A helical minibinder against the cobalamin biosynthesis protein CbiX

A protein surface that mixes nonpolar and charged groups sets a binder two tasks at once. It must cover the nonpolar groups closely enough to displace water, while leaving each charge either solvated or paired with a suitable partner. The site considered here, on the cobalamin biosynthesis protein CbiX from Gammaproteobacteria, posed this problem across a helix and a neighboring strand, where proline, isoleucine and tyrosine lay among glutamate, arginine and lysine.

The target sequence was: MNILLLIAHGSRREESNLEIESLVKKITSLNNEEFDSVIHGFLEFASPNIEEAIQKCSDMGASSVTILPYFLSAGVHITRDIPEEISKAYAKNPNLKIKIANYFGSRDEIAEILIKTALDIK

The starting binder, a helical protein of 65 residues, was: QSLIEAMKELLALKNAGEKAPEIIAFFWQVYNEEGGDPSEEAKELLKKASEAREAYKKKKEEENQ

Predicted structure:
């Protein structure tokens, strides 16, 4: 069982966190054959946090989890904080295979998406 | 190998707790390069780095009281 875990920063503003949950539903509706389930977690300010989300993957019987940081840029604290939180969950689940994807904003395609987004004014 | 030695060197420093985030980041590089099957030595270094990090954070909280 392979799980995709989307990690967002999190917000005290609940509407922002609900947008992440809606994004997960959209990803889940895609016909992908690589991931059996898609879930989310937050670095700060909201539940589940990263440790709780990885523990949920283990509780669901996952053999592997792919962690995708949903960030547009990588700050030093975010880069170090995410590995630290993953390490806490790994200590409790040492047999869970963890894959850490590059953060979303690192894709070359972002530049084209930004232009398209800027031109799609309604 | 060279990342393992770097982790050991940082852990030997007096300020290892301050350097622990770098040691943890090196572990996840080793983890990824080894296909998710790190050595027992790498896992022990991660454990030590995590303990030093928590001790450092507790000390910083006390100083900021």
């Amino acid at each position: 069982m392979n799980i995709l875990l989307l990690i967002a920063h999190g917000s005290r503003r609940e509407e922002s966190n609900l947008e992440i949950e809606s994004l997960v539903k959209k990803i889940t509706s895609l016909n992908n054959e690589e991931f059996d389930s898609v879930i989310h977690g937050f670095l700060e300010f909201a539940s589940p946090n990263i440790e709780e989300a990885i523990q949920k993957c283990s509780d669901m019987g996952a053999s592997s989890v792919t962690i995708l940081p949903y960030f547009l840029s990588a700050g030093v604290h975010i880069t170090r904080d995410i590995p630290e939180e993953i390490s806490k969950a790994y200590a409790k689940n040492p047999n869970l295979k963890i894959k850490i994807a590059n953060y979303f904003g690192s894709r070359d395609e972002i530049a084209e998406i930004l232009i398209k987004t800027a031109l799609d004014i309604k | 190998q060279s990342l393992i030695e770097a982790m050991k060197e940082l852990l030997a420093l007096k300020n290892a707790g301050e350097k622990a985030p770098e040691i943890i980041a090196f572990f996840w590089q080793v983890y990824n390069e080894e296909g998710g099957d790190p050595s027992e030595e790498a896992k022990e270094l991660l454990k030590k780095a995590s303990e030093a990090r928590e001790a450092y954070k507790k000390k910083k909280e006390e100083e900021n009281q």

All structures and outcomes described here came from prediction, and no affinity was measured.

The starting binder met the target mainly through its second and third helices. On helix 2, W28 lay against target residues P83, I86, Y90, I98 and I100 and formed a hydrogen bond with the target's S87. Around it, the binder's P21, I24, F27 and Y31 covered a stretch of target surface from R80 to I98. On helix 3, L46 rested against target S87 and Y90, while R53 and K57 formed salt bridges with target E84. Each variant was made from the best design so far, called the current lead, and was compared with it. The starting binder was the first to hold that place.

The I24Y/R53S variant was less likely to bind, by the model. I24 had fitted against target P83 and E84, and R53 had paired with the charge of that same glutamate. The variant could not be placed on the target with confidence. A bulky ring may have crowded the target helix, and serine could not replace a salt bridge, but the two effects were not separated.

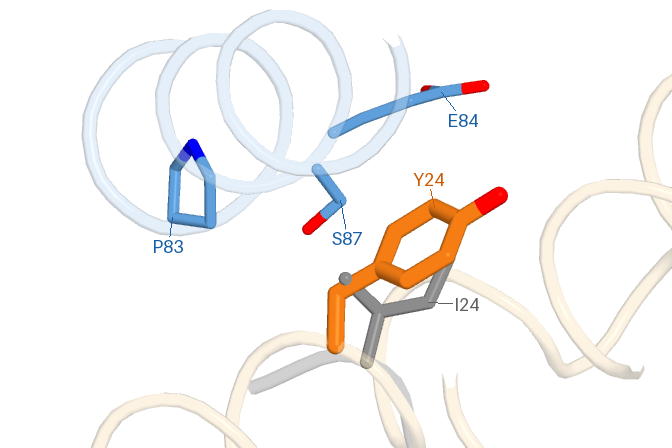
The I24Y edit is shown beside target P83, E84 and S87, with the old side chain in gray, the new one in orange and target residues in blue. Each close-up shows one of several predicted models, with close polar atoms joined by dashes; the discussion ignores those that don't recur across predictions.

With W28G, the modelled interaction got weaker. The tryptophan had spanned the target's helix and strand, supplying both a broad nonpolar face and a hydrogen bond donor. Glycine has no side chain to offer for either purpose, which probably explains why no reliable binding arrangement emerged.

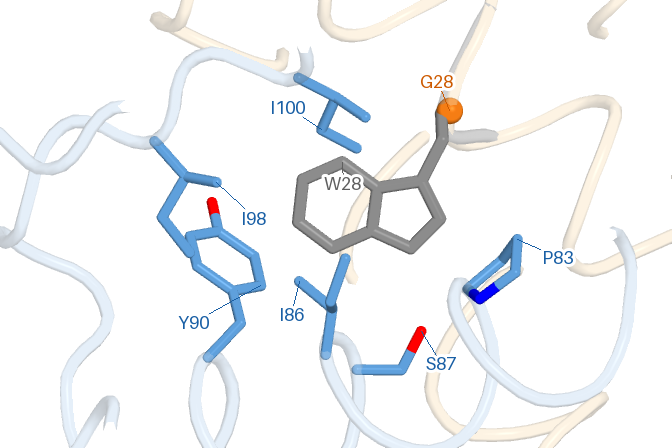
The W28G variant is laid onto the earlier design's pose, among target P83, I86, S87, Y90, I98 and I100.

W28R, at the same position, was strongly disfavored by the calculation, and the binder's placement was again uncertain. Arginine is long and can donate hydrogen bonds, but it would have brought a charge among the target isoleucines that the indole ring had covered. The cost of stripping water from that charge was a plausible reason for the loss.

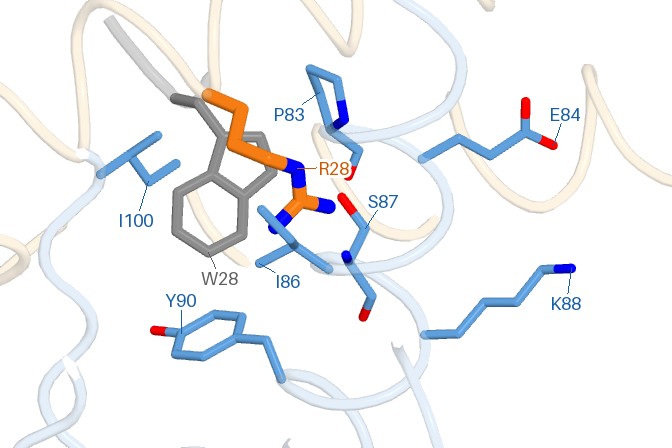
The W28R variant is superimposed on the earlier design's pose, near target residues including P83, I86, S87, Y90 and I100.

G35K left the modelled interaction about the same. This residue, in the loop after binder helix 2, formed a hydrogen bond to target K97 through its backbone, and the lysine kept that bond. A main-chain contact can be indifferent to the side chain attached, as this one appeared to be. The edit was not carried forward.

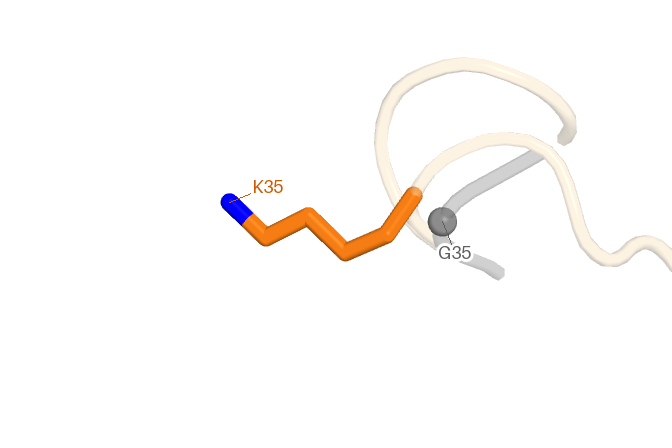
The G35K edit is shown with no target residue close enough to be drawn.

The calculation disfavored F27I/P38M. The binder's F27 had leaned against target Y90, which P38 in the binder's loop only grazed, and the variant gave no dependable picture of the complex. Exchanging a flat aromatic ring for a branched side chain may have spoiled the fit against the tyrosine. Removing the proline could also have loosened the loop.

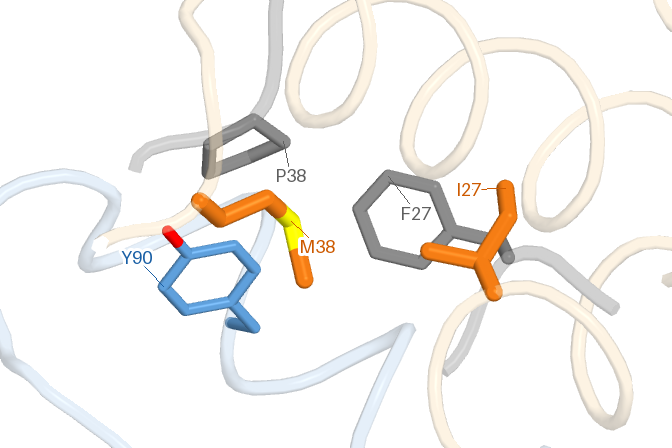
The F27I and P38M edits are shown with target Y90.

A25L made the binder more likely to bind, by the model. The alanine on helix 2 had made no consistent contact with the target, whereas the leucine reached target T79. The longer side chain apparently extended the nonpolar contact along the target helix without displacing the existing packing. A close approach between two negative charges, binder E54 and target E84, also disappeared. This variant became the current lead.

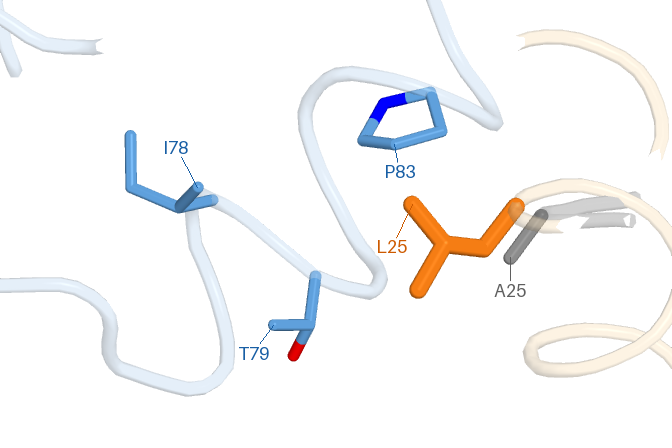
The A25L edit is shown beside target I78, T79 and P83.

On that background, L25Y/F27V weakened the modelled interaction. Tyrosine at position 25 still lay against target T79, but valine at position 27 no longer held the contact with target Y90. New packing between binder N32 and target I100 did not make up the difference. The lost aromatic contact was the most evident explanation, although the tyrosine may have carried a cost of its own.

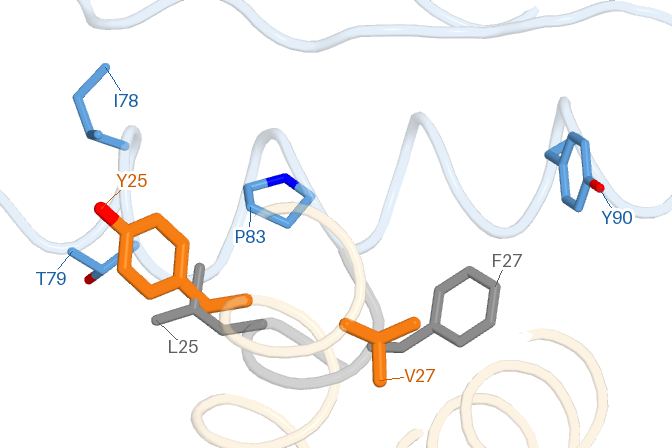
The L25Y and F27V edits are shown with target I78, T79, P83 and Y90.

The W28F variant was far less likely to bind, by the model, and had no well-defined position on the target. Phenylalanine is often a mild replacement for tryptophan, but its ring is smaller and lacks the NH needed for the hydrogen bond to target S87. Aromatic character alone therefore seemed insufficient. Whether size or hydrogen bonding mattered more remained open.

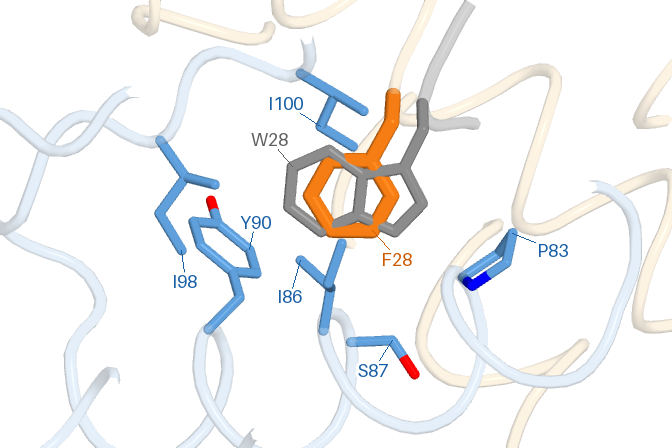
The W28F edit is shown among target P83, I86, S87, Y90, I98 and I100.

N32D/K57V was neither favored nor disfavored to any clear degree by the calculation. In the current lead, N32 only brushed target I100, and K57 sat near the like charge of target K88. Neither replacement made a lasting contact, and binder R53 lost its packing against target E84. Relief of a repulsion may have offset small losses, or both positions may simply have contributed little. The edits were not kept.

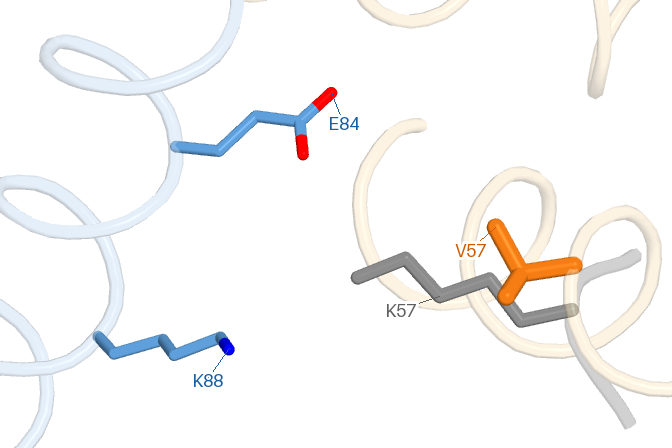
The K57V edit is shown near target E84 and K88.

With W28F/R53Q, the modelled interaction got much weaker, and no trustworthy complex was predicted. The edits removed both the indole that spanned the nonpolar patch and the positive charge that paired with target E84. Since W28F had already caused a large loss by itself, this variant said little about the separate cost of the glutamine.

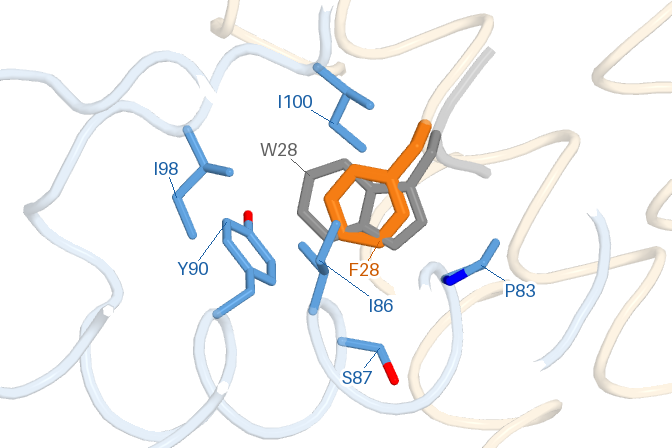
The W28F edit of this pair is shown with target P83, I86, S87, Y90, I98 and I100.

F27W was disfavored by the calculation. The larger ring still met target Y90, but the binder's I24, about a turn away on helix 2, lost its contact with target E84. The extra bulk may have shifted the helix enough to disturb the neighboring fit.

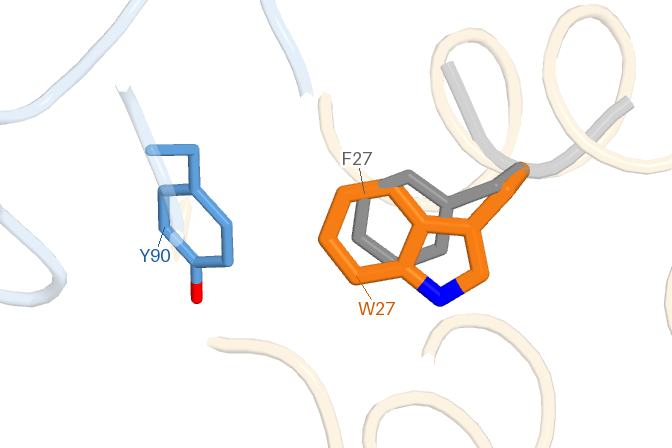
The F27W edit is shown next to target Y90.

P21E/F27M made binding far less likely, by the model. P21 had rested against target R80 and F27 against target Y90, and with both replaced the binder's position could not be established. A glutamate near an arginine might in principle form a salt bridge, but there was no evidence of one here. Loss of the rigid proline, loss of the aromatic ring, or both could have been responsible.

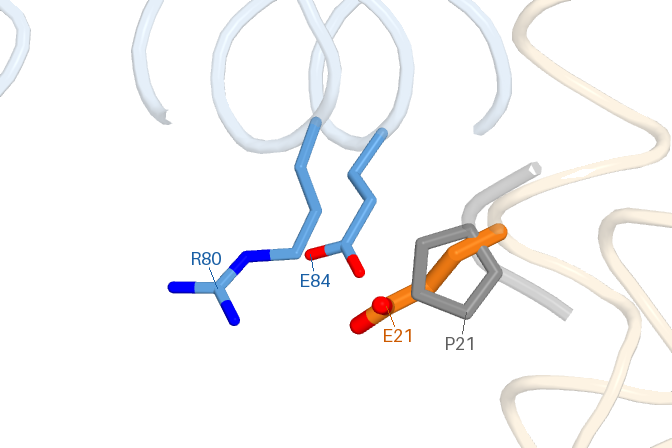
The P21E edit is shown with target R80 and E84.

The modelled interaction got weaker with K57Y. The edit removed a positive charge from the vicinity of target K88, but the tyrosine made only glancing contact with target E84, and binder R53 no longer packed against that glutamate. The same packing had been lost without evident penalty in N32D/K57V, so it did not fully explain the result. The bulky ring may have been harder to accommodate among these charged residues than valine.

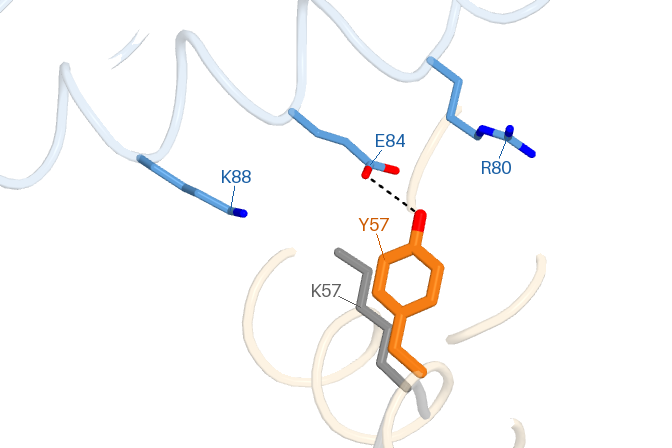
The K57Y edit is shown near target R80, E84 and K88.

I24V/L25V was less likely to bind than the current lead, by the model, and gave no settled arrangement on the target. Both edits preserved nonpolar character while shortening the side chain. I24 had reached target P83 and E84, and L25 had reached target T79, so the result suggested that length mattered at one or both positions.

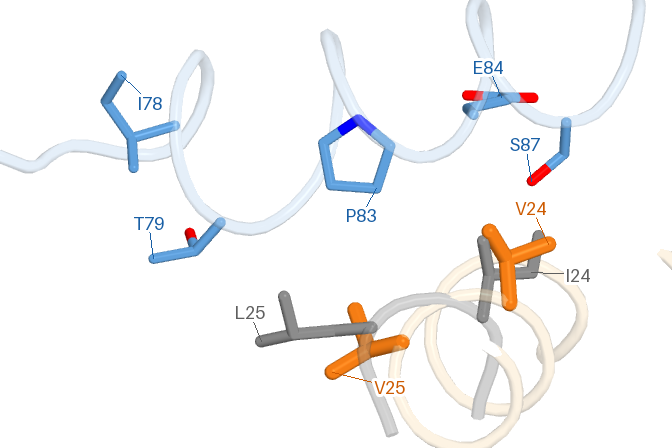
The I24V and L25V edits are shown with target I78, T79, P83, E84 and S87.

The calculation strongly disfavored W28L/R53H and left the geometry of the complex unresolved. Leucine is nonpolar but has neither the area of tryptophan nor its hydrogen bond donor. Histidine is shorter than arginine and mostly uncharged at neutral pH, making it a doubtful partner for target E84. Either change could have contributed to the loss.

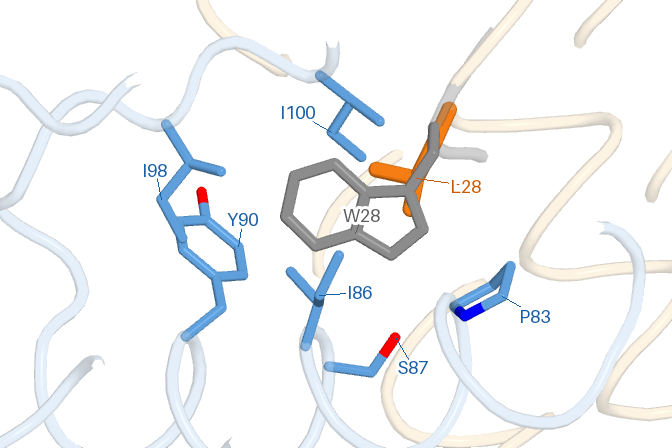
The W28L edit is shown with the variant laid onto the earlier design's pose, among target P83, I86, S87, Y90, I98 and I100.

With F26E/Y31S, the modelled interaction got much stronger. Position 26 on helix 2 had no regular target contact before or after the change. Y31 had lain against target Y90 and I98 and formed a hydrogen bond to the I98 backbone, whereas serine only skimmed I98. Elsewhere, however, binder D37 gained contact with target K97, binder P38 and K43 settled against target Y90, and binder K57 was no longer close to target K88.

The smaller residue at position 31 may have let the loop and helix 3 draw nearer to the target, so that giving up one side chain's contacts improved the overall fit. Glutamate may also have suited position 26 better than a nonpolar ring with no partner on the target. Neither edit was tested alone, and both were carried forward with A25L in the current lead.

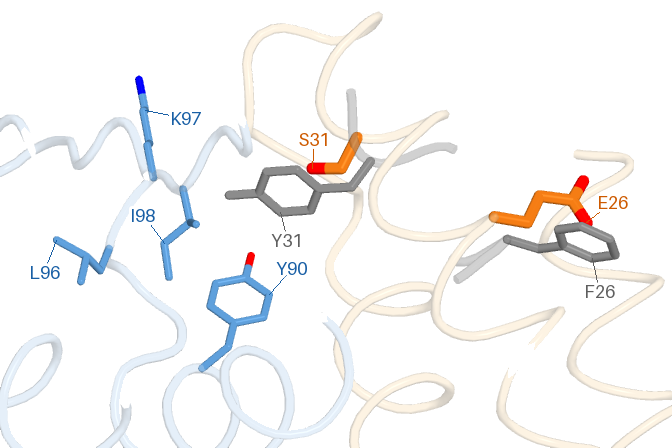
The Y31S and F26E edits are shown with target Y90, L96, K97 and I98.

R53E left the binder far less likely to bind, by the model, with no convincing placement on the target. The arginine had formed a salt bridge with target E84 while also lying near the positive charge of target R80. Reversing its charge might have suited R80, but would have set two carboxylates against each other at E84. This single edit suggested that the pairing with E84 was the more important relationship.

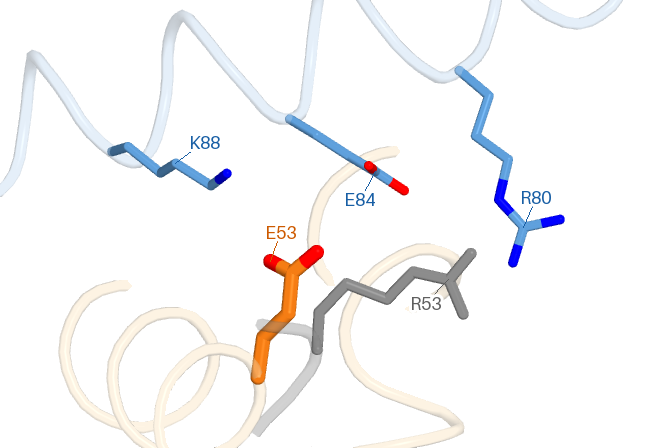
The R53E edit is shown beside target R80, E84 and K88.

A6R was favored by the calculation. Neither alanine nor arginine at this position on helix 1 made a persistent contact with the target, and the only change noted at the interface was the loss of packing between binder D37 and target K97. The contacts did not explain the gain, though an indirect effect on the binder's own fold was possible. The edit was kept.

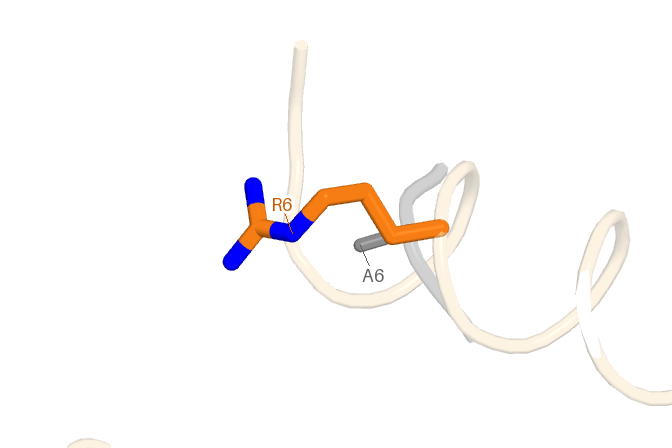
The A6R edit is shown with no target residue near enough to appear.

The best design overall was A6R/A25L/F26E/Y31S, with the sequence: QSLIERMKELLALKNAGEKAPEIILEFWQVSNEEGGDPSEEAKELLKKASEAREAYKKKKEEENQ

It was far more likely to bind than the starting design, by the model, and its interface was predicted with confidence. Helix 2 retained the contacts of P21, I24, F27 and W28, with L25 added against target T79 and N32 hydrogen bonded to the backbone of target I100. The binder's P38 and K43 lay against target Y90, and K43 also met target P94 and formed a hydrogen bond to its backbone. Along helix 3, L46, K47 and S50 together covered target S87, Y90 and A91. Binder R53 and K57 formed salt bridges with target E84, while binder E54 paired with target K88 despite lying near the target's acidic E84 and E85.

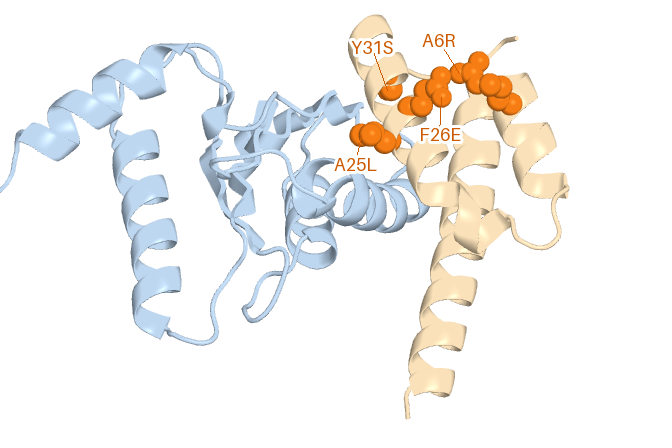
The whole final complex is shown with the target in pale blue, the binder in pale orange and the side chains that differ from the start as orange spheres.

Taken together, the predictions favored a binder built around tryptophan at position 28, covering the nonpolar patch between the target's helix and strand and donating a hydrogen bond to target S87. They favored phenylalanine at position 27 against target Y90, and nonpolar side chains of sufficient reach, isoleucine at 24 and leucine at 25, against target P83 and T79. Arginine at position 53 supplied the preferred partner for target E84. Proline at 21 and 38 belonged to the favored arrangement as well, although these residues, like I24, were changed only alongside others. A small polar residue at 31 combined with glutamate at 26 was strongly preferred, and arginine at 6 helped for reasons the contacts did not reveal.

The predictions argued against every replacement tried for W28, even an aromatic one, and against reversing the charge at 53, shortening 24 and 25 together, or introducing a larger ring at 27 or a tyrosine at 57. They left room for change at loop position 35, where the contact ran through the backbone, and for aspartate at 32 combined with valine at 57.